The target is a TF-B3 domain-containing protein from Malvaceae, and the sequence used here may be a single domain of it.

Target sequence: MQNPDQAKERFSKRLTQNEIEKCLVLFPITAVEGIFTFEEGRMFCLDVVGRTGEAWTFMATFQTNEDMGSVVSISWPQFVREKALKANDEVTFVRLAPDENDNIHWKKFKIEVRRKIRLFGQDIWGDLMV

Starting minibinder, 84 residues in three helices: METREERLERRADEALRRFLKVIEALGFEAVEEFLRELREHRERERARREAEGRELDLGDPDYTEARVNAIERIVRRLERRAAQ

Folding the sequences together gives this model.
């Protein structure tokens, strides 16, 4: 049972190979409900900060995808390449300063990336220094 | 009456709507160039504020305005390329 007192402030997924190849990550709108309000075709920039303090800007667009329905499409080519992201890496966006006046262009996030490493027959999740 | 934030939002929306047409004309490379330039602008702003003894605050309205100004400049330049 979800805790009804928690506002939705984060979303995450495992990256697919196609998303890595296209440097594009798709989130169904249901995964980001409470953070974004879908508006077909609207484009906006996301400001993100990694755990190292490094700042990035990504391009986001609301789209309708034949396979997934309504999505937020996030284009992040430099981040994918510089941080050498791979399929199955788990990316998490954590909203910062959610009391800023609900302006889509000023939403800010912390970005976290985890990778599963197989060691001695066991899977261990580790944080990438992004 | 339109607030500063509402005006900045409207300007950003207008610029990015124009950028959609640039993407249609120039392809995905336009997105990569836009993001590279905007990140470079952010790094210059960070350096300038550090020289003033301040950290870059993403919520600072003056930074927000500088970012919208940069978005408009970058989109305008890429529009000119698309028209060539």
């Amino acid at each position: 049972m979800q805790n009804p007192d928690q506002a939705k402030e984060r979303f995450s997924k495992r990256l697919t190979q196609n998303e890595i190849e296209k440097c594009l990550v798709l989130f169904p709108i249901t995964a980001v409900e409470g953070i974004f309000t879908f508006e077909e075709g609207r484009m906006f920039c996301l400001d993100v900060v990694g755990r190292t303090g490094e700042a990035w800007t990504f391009m986001a667009t609301f789209q309708t995808n034949e396979d997934m329905g309504s999505v937020v499409s996030i284009s992040w080519p430099q981040f994918v390449r510089e941080k050498a992201l791979k399929a199955n890496d788990e990316v998490t966006f954590v909203r910062l300063a959610p009391d800023e006046n609900d302006n889509i262009h000023w939403k800010k996030f912390k970005i976290e990336v985890r990778r599963k490493i197989r060691l001695f027959g066991q899977d261990i999740w580790g944080d990438l220094m992004v | 009456m339109e607030t500063r934030e509402e005006r900045l939002e409207r300007r950003a929306d207008e610029a990015l709507r124009r950028f959609l047409k640039v993407i249609e004309a120039l392809g995905f490379e336009a997105v990569e160039e836009f993001l590279r330039e905007l990140r470079e602008h952010r790094e210059r702003e960070r350096a300038r504020r550090e020289a003033e003894g301040r950290e870059l605050d993403l919520g600072d309205p003056d930074y927000t305005e500088a970012r919208v100004n940069a978005i408009e400049r970058i989109v305008r330049r890429l529009e000119r390329r698309a028209a060539q």

The site centers on target strands bearing M43, F44, C45, T57, F58 and M59. Around this largely nonpolar patch lie the target's charged R42, D47 and E54, a helix with P77, R81 and E82, and a loop with H105, W106 and K108. All structures and binding effects here are computed predictions, not measurements. Each variant is compared with the baseline, the best design so far, and every mutation is in the binder.

E32N changes a helix 2 glutamate that rests on target P77 and forms a salt bridge with target R81. It is predicted to be harmful. The asparagine only grazes target P77 and Q78, so the missing charge pair is the likely cost.

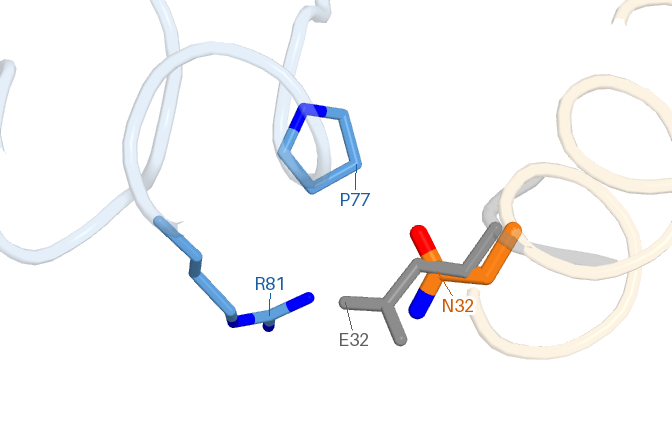
E32N near target P77 and R81, with the old side chain gray, the new one orange and target residues blue. Throughout, dashed lines are the polar contacts of just the one model drawn; the description keeps to bonds found in a majority of the models.

R67L replaces a helix 3 arginine that pairs with target D47 and hydrogen-bonds to the backbone of target H105. The result is a predicted loss. Leucine lies against target W106, and binder Y63 picks up a hydrogen bond to target D47, but these apparently do not make up for the arginine's polar contacts.

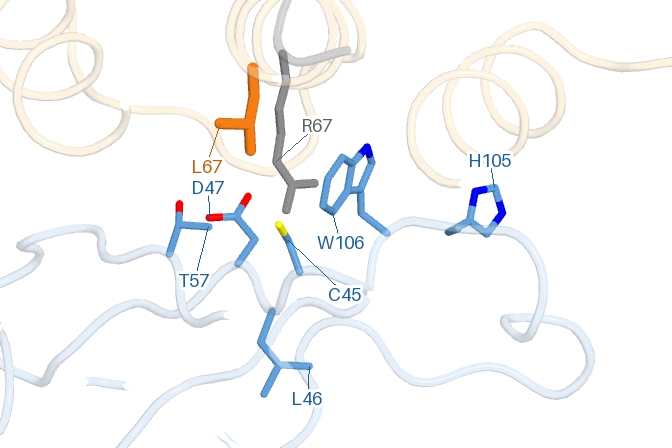
R67L with target D47, H105 and W106.

L16V shortens a helix 1 leucine that sits against target M43 and F44. This is predicted to be very harmful. The variant cannot be placed reliably on the target, so its contacts are unknown. Valine's shorter reach and lower helix propensity may both matter.

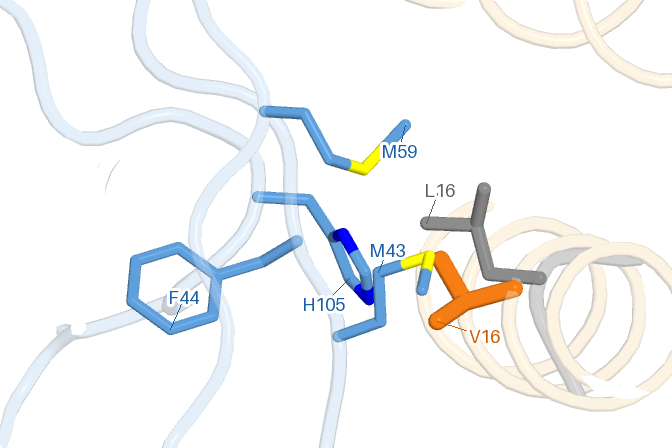
L16V laid onto the baseline pose, near target M43, F44 and M59.

L20R puts a charge on helix 1 where leucine touches target M43. It brings a predicted gain and enters the baseline. Arginine keeps the M43 contact and also reaches target G41, hydrogen-bonding to its backbone. Its aliphatic stem probably stands in for leucine while its tip adds a polar anchor.

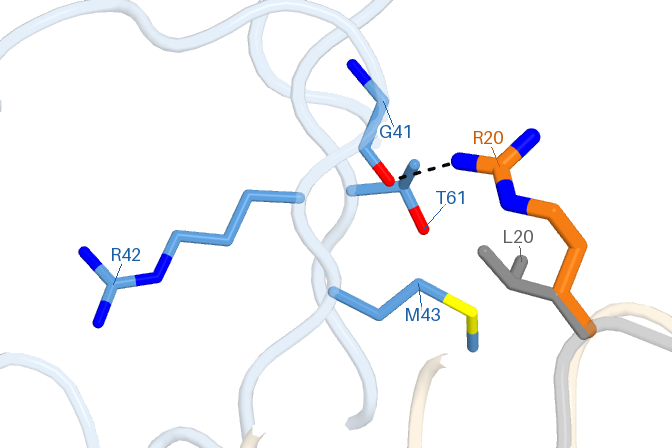
L20R beside target G41, R42 and M43.

R67F substitutes an aromatic ring for the arginine paired with target D47. A large predicted loss follows. Phenylalanine only brushes target D47 and T57. Both nonpolar replacements give up the salt bridge, which suggests that this position needs a positive partner for the aspartate.

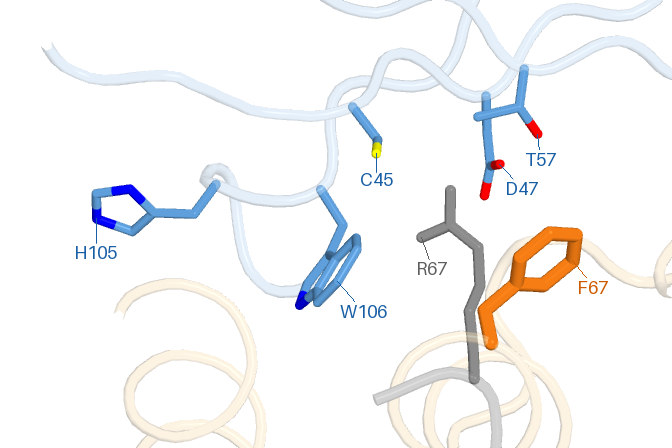
R67F near target D47, T57 and W106.

D13E lengthens a helix 1 aspartate that forms a salt bridge with target R42 and both touches and hydrogen-bonds to target H105. The mutation is predicted to be harmful. Glutamate keeps the salt bridge but loses H105 and comes close to the like-charged target E39. One extra methylene seems enough to misplace the carboxylate.

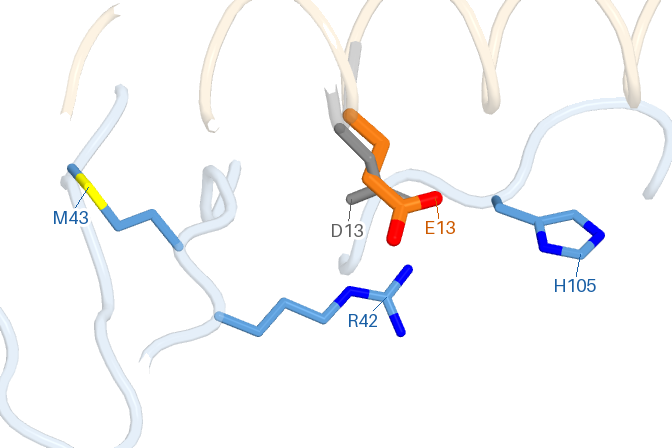
D13E with target R42, M43 and H105.

L16I exchanges the leucine on target M43 and F44 for its isomer. The predicted loss is large, and no dependable pose emerges. Isoleucine matches leucine in size but, like valine, branches at the beta carbon, so shape is a plausible explanation for both results.

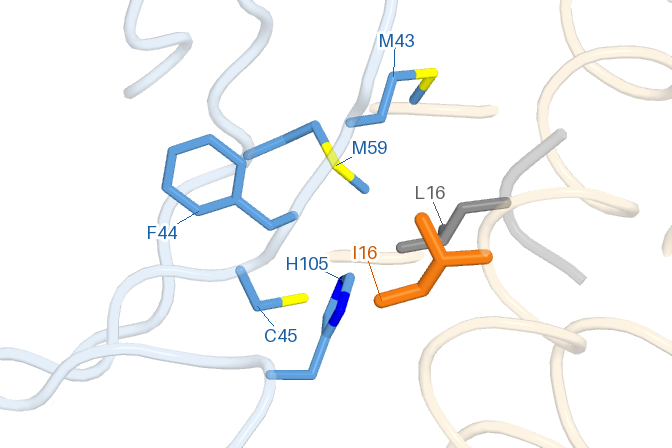
L16I beside target M43, F44 and M59.

D13W places a bulky indole where aspartate engages target R42 and H105. It is predicted to be strongly harmful. The modelled complex is too uncertain to read contacts from, although tryptophan cannot form the salt bridge and may be too large for the space.

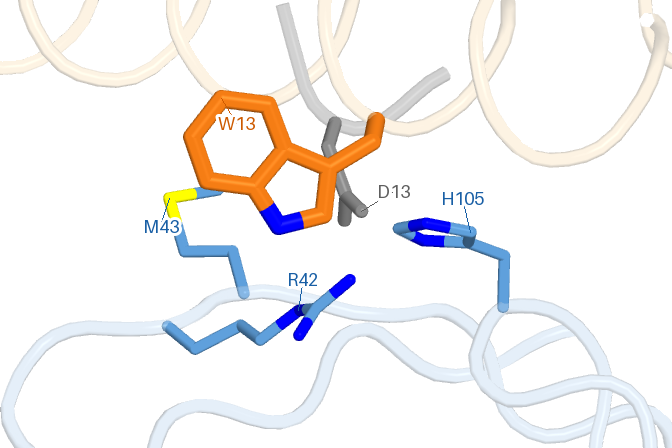
D13W near target R42, M43 and H105.

D13L swaps the same aspartate, the partner of target R42 and H105, for a nonpolar residue of similar shape. This gives a large predicted loss. Leucine still touches both residues but makes neither the salt bridge nor the hydrogen bond. Glutamate, which keeps the charge, costs less, so charge appears to matter most here.

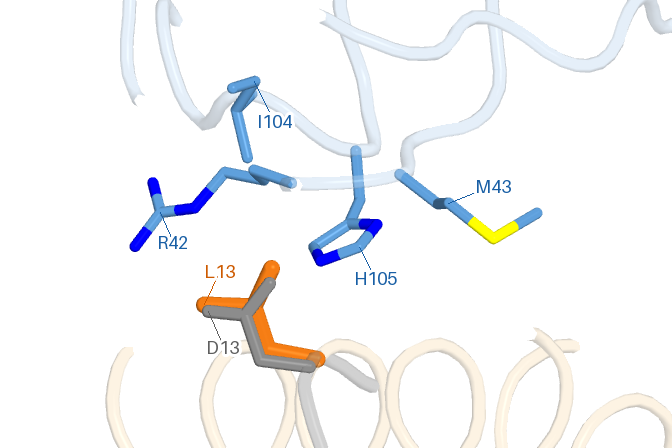
D13L with target R42, I104 and H105.

A12L enlarges a helix 1 alanine that lies against target H105. It is predicted to be harmless but no improvement, and it is not carried forward. Leucine touches target W106 as well as H105, while binder E9, F34 and L35 lose packing against target N103, C45 and T57, respectively. These changes may simply cancel.

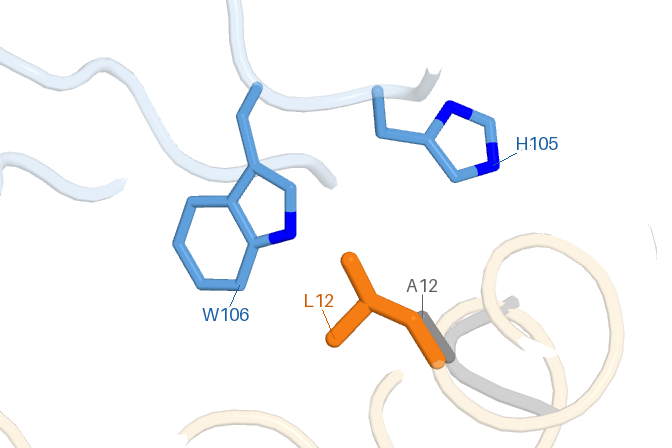
A12L beside target H105 and W106.

L58E puts an acid in a binder loop where leucine leans on target K108. The outcome is a predicted loss. Glutamate keeps that contact and adds a salt bridge to the lysine, but it also sits near target D47. Repulsion between the acids may outweigh the new pair, and binder R42 loses a hydrogen bond to target T57 as well.

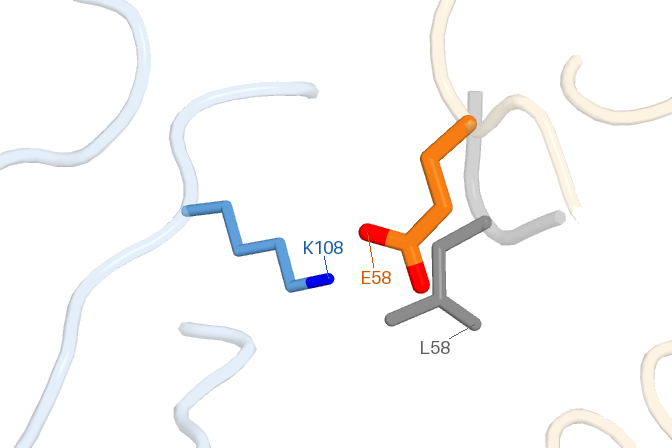
L58E next to target K108.

H41F changes a helix 2 histidine that has no lasting contact with the target. It is predicted to be helpful, and the baseline becomes L20R/H41F. Phenylalanine has no lasting target contact either, and the hydrogen bond from binder R42 to target T57 disappears, so the contacts do not explain the gain. Better packing within the binder is one possibility.

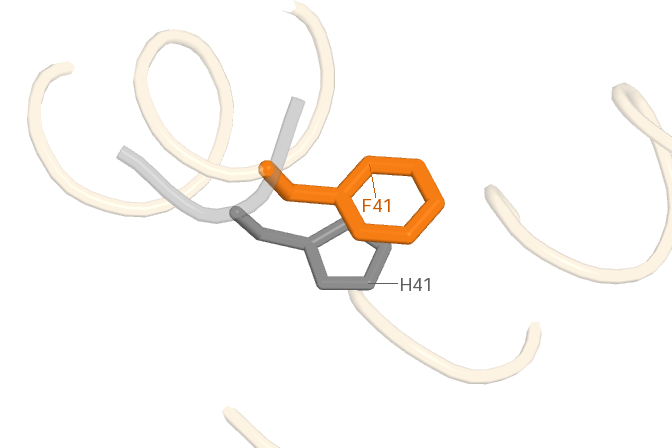
H41F, with no target residue close enough to draw.

R42I replaces a helix 2 arginine that lies along target D47 and A55, forms a salt bridge with D47, and hydrogen-bonds to the backbone of target V48 and W56. The change is predicted to be harmful. Isoleucine retains only the A55 contact, and losing the polar network is the likely cause.

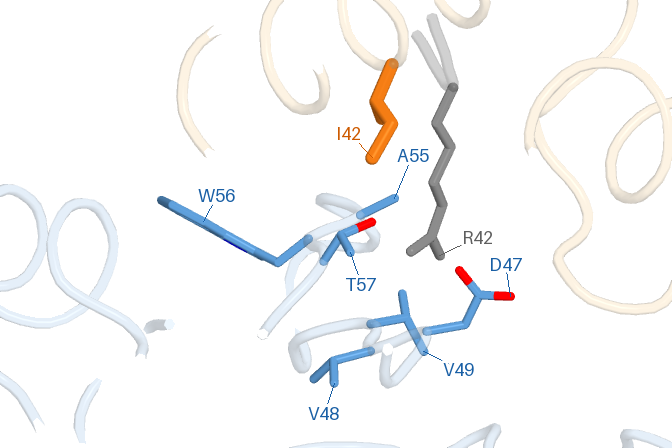
Binder R42I among target D47, V48, A55 and W56.

I23V trims a helix 1 isoleucine that only skims target M43. A predicted gain makes L20R/H41F/I23V the baseline. Valine is just as marginal a contact, but other residues shift. Binder F19 reaches target M43, binder R42 hydrogen-bonds to the backbone of target A55, and binder R67 hydrogen-bonds to target T57. Binder L8 and E9 lose contacts, including the salt bridge from E9 to target R42. The benefit may come indirectly, from a small change in how the helices sit.

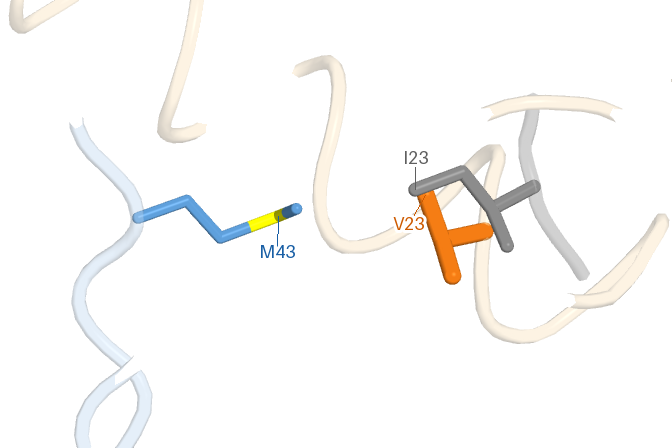
I23V next to target M43.

F34L removes a helix 2 ring that covers target C45 and M59. It is predicted to be very harmful. Leucine loses C45 and scarcely reaches M59, and binder F28 comes away from target P77. The broad ring is probably needed to span the two sulfur-containing side chains.

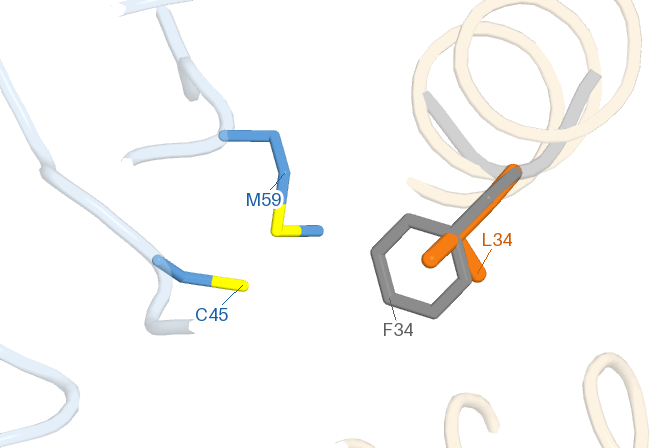
F34L with target C45 and M59.

L35W enlarges the neighboring leucine, which nestles against target T57, F58 and M59. The variant shows a large predicted loss and has no trustworthy placement on the target. Tryptophan may be too bulky for a spot where the helix lies close to the strand.

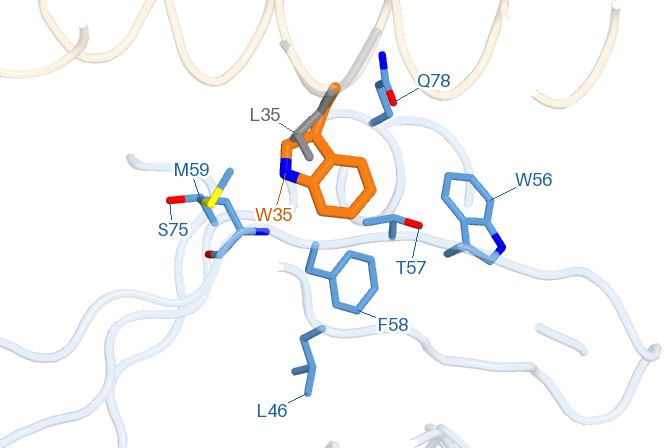
L35W laid onto the baseline pose, near target T57, F58 and M59.

L58R puts a positive charge at the loop leucine, which in this baseline lightly touches target A55 and K108. It is predicted to be harmful. Arginine lies against K108, bringing like charges together, and binder R67 loses its hydrogen bond to target T57. With target D47 and K108 both nearby, either charge at this position seems to meet a repelling neighbor.

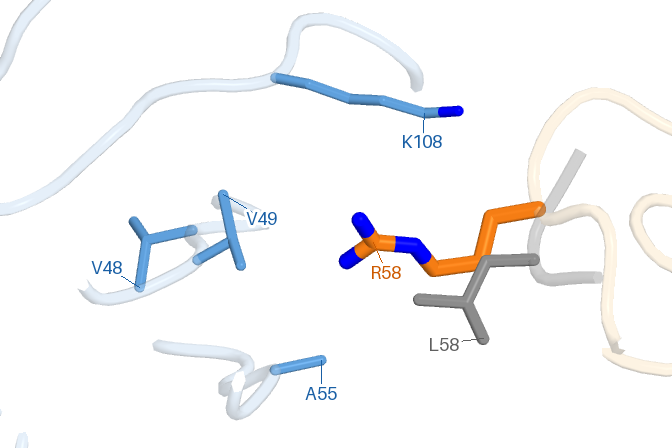
L58R near target A55 and K108.

The best design is L20R/H41F/I23V, a large predicted gain over the start with a confidently modelled interface.

Final sequence: METREERLERRADEALRRFRKVVEALGFEAVEEFLRELREFRERERARREAEGRELDLGDPDYTEARVNAIERIVRRLERRAAQ

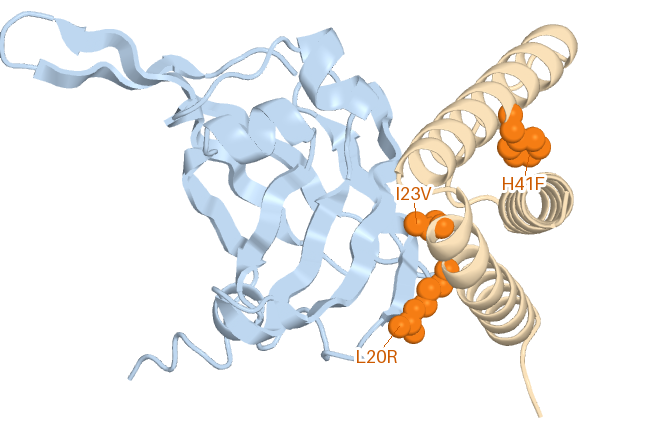
The final complex, with the target pale blue, the binder pale orange and the side chains of L20R, H41F and I23V as orange spheres.

The predictions favor a binder that covers the target's M43, F44, C45 and T57 to M59 with closely fitted nonpolar side chains. In the binder, that means leucine at 16, phenylalanine at 34 and leucine at 35, with F19 and V31 also in contact but untested. Beta branching at 16, a smaller residue at 34 and a bulky ring at 35 each bring a large predicted loss.

Around that core, the predictions favor charged residues of the right length: aspartate at 13 for target R42, glutamate at 32 for target R81, and arginines at 42 and 67 for the region around target D47, A55 and T57. Arginine is also preferred at 20, where it reaches target G41 and M43. Binder R39 pairs with target E54 and E82 but is untested. Phenylalanine at 41 and valine at 23 are favored despite little or no direct contact. The changes to avoid are trading these salt bridges for nonpolar contact and placing a charge near a like one, as happens with either sign at binder position 58.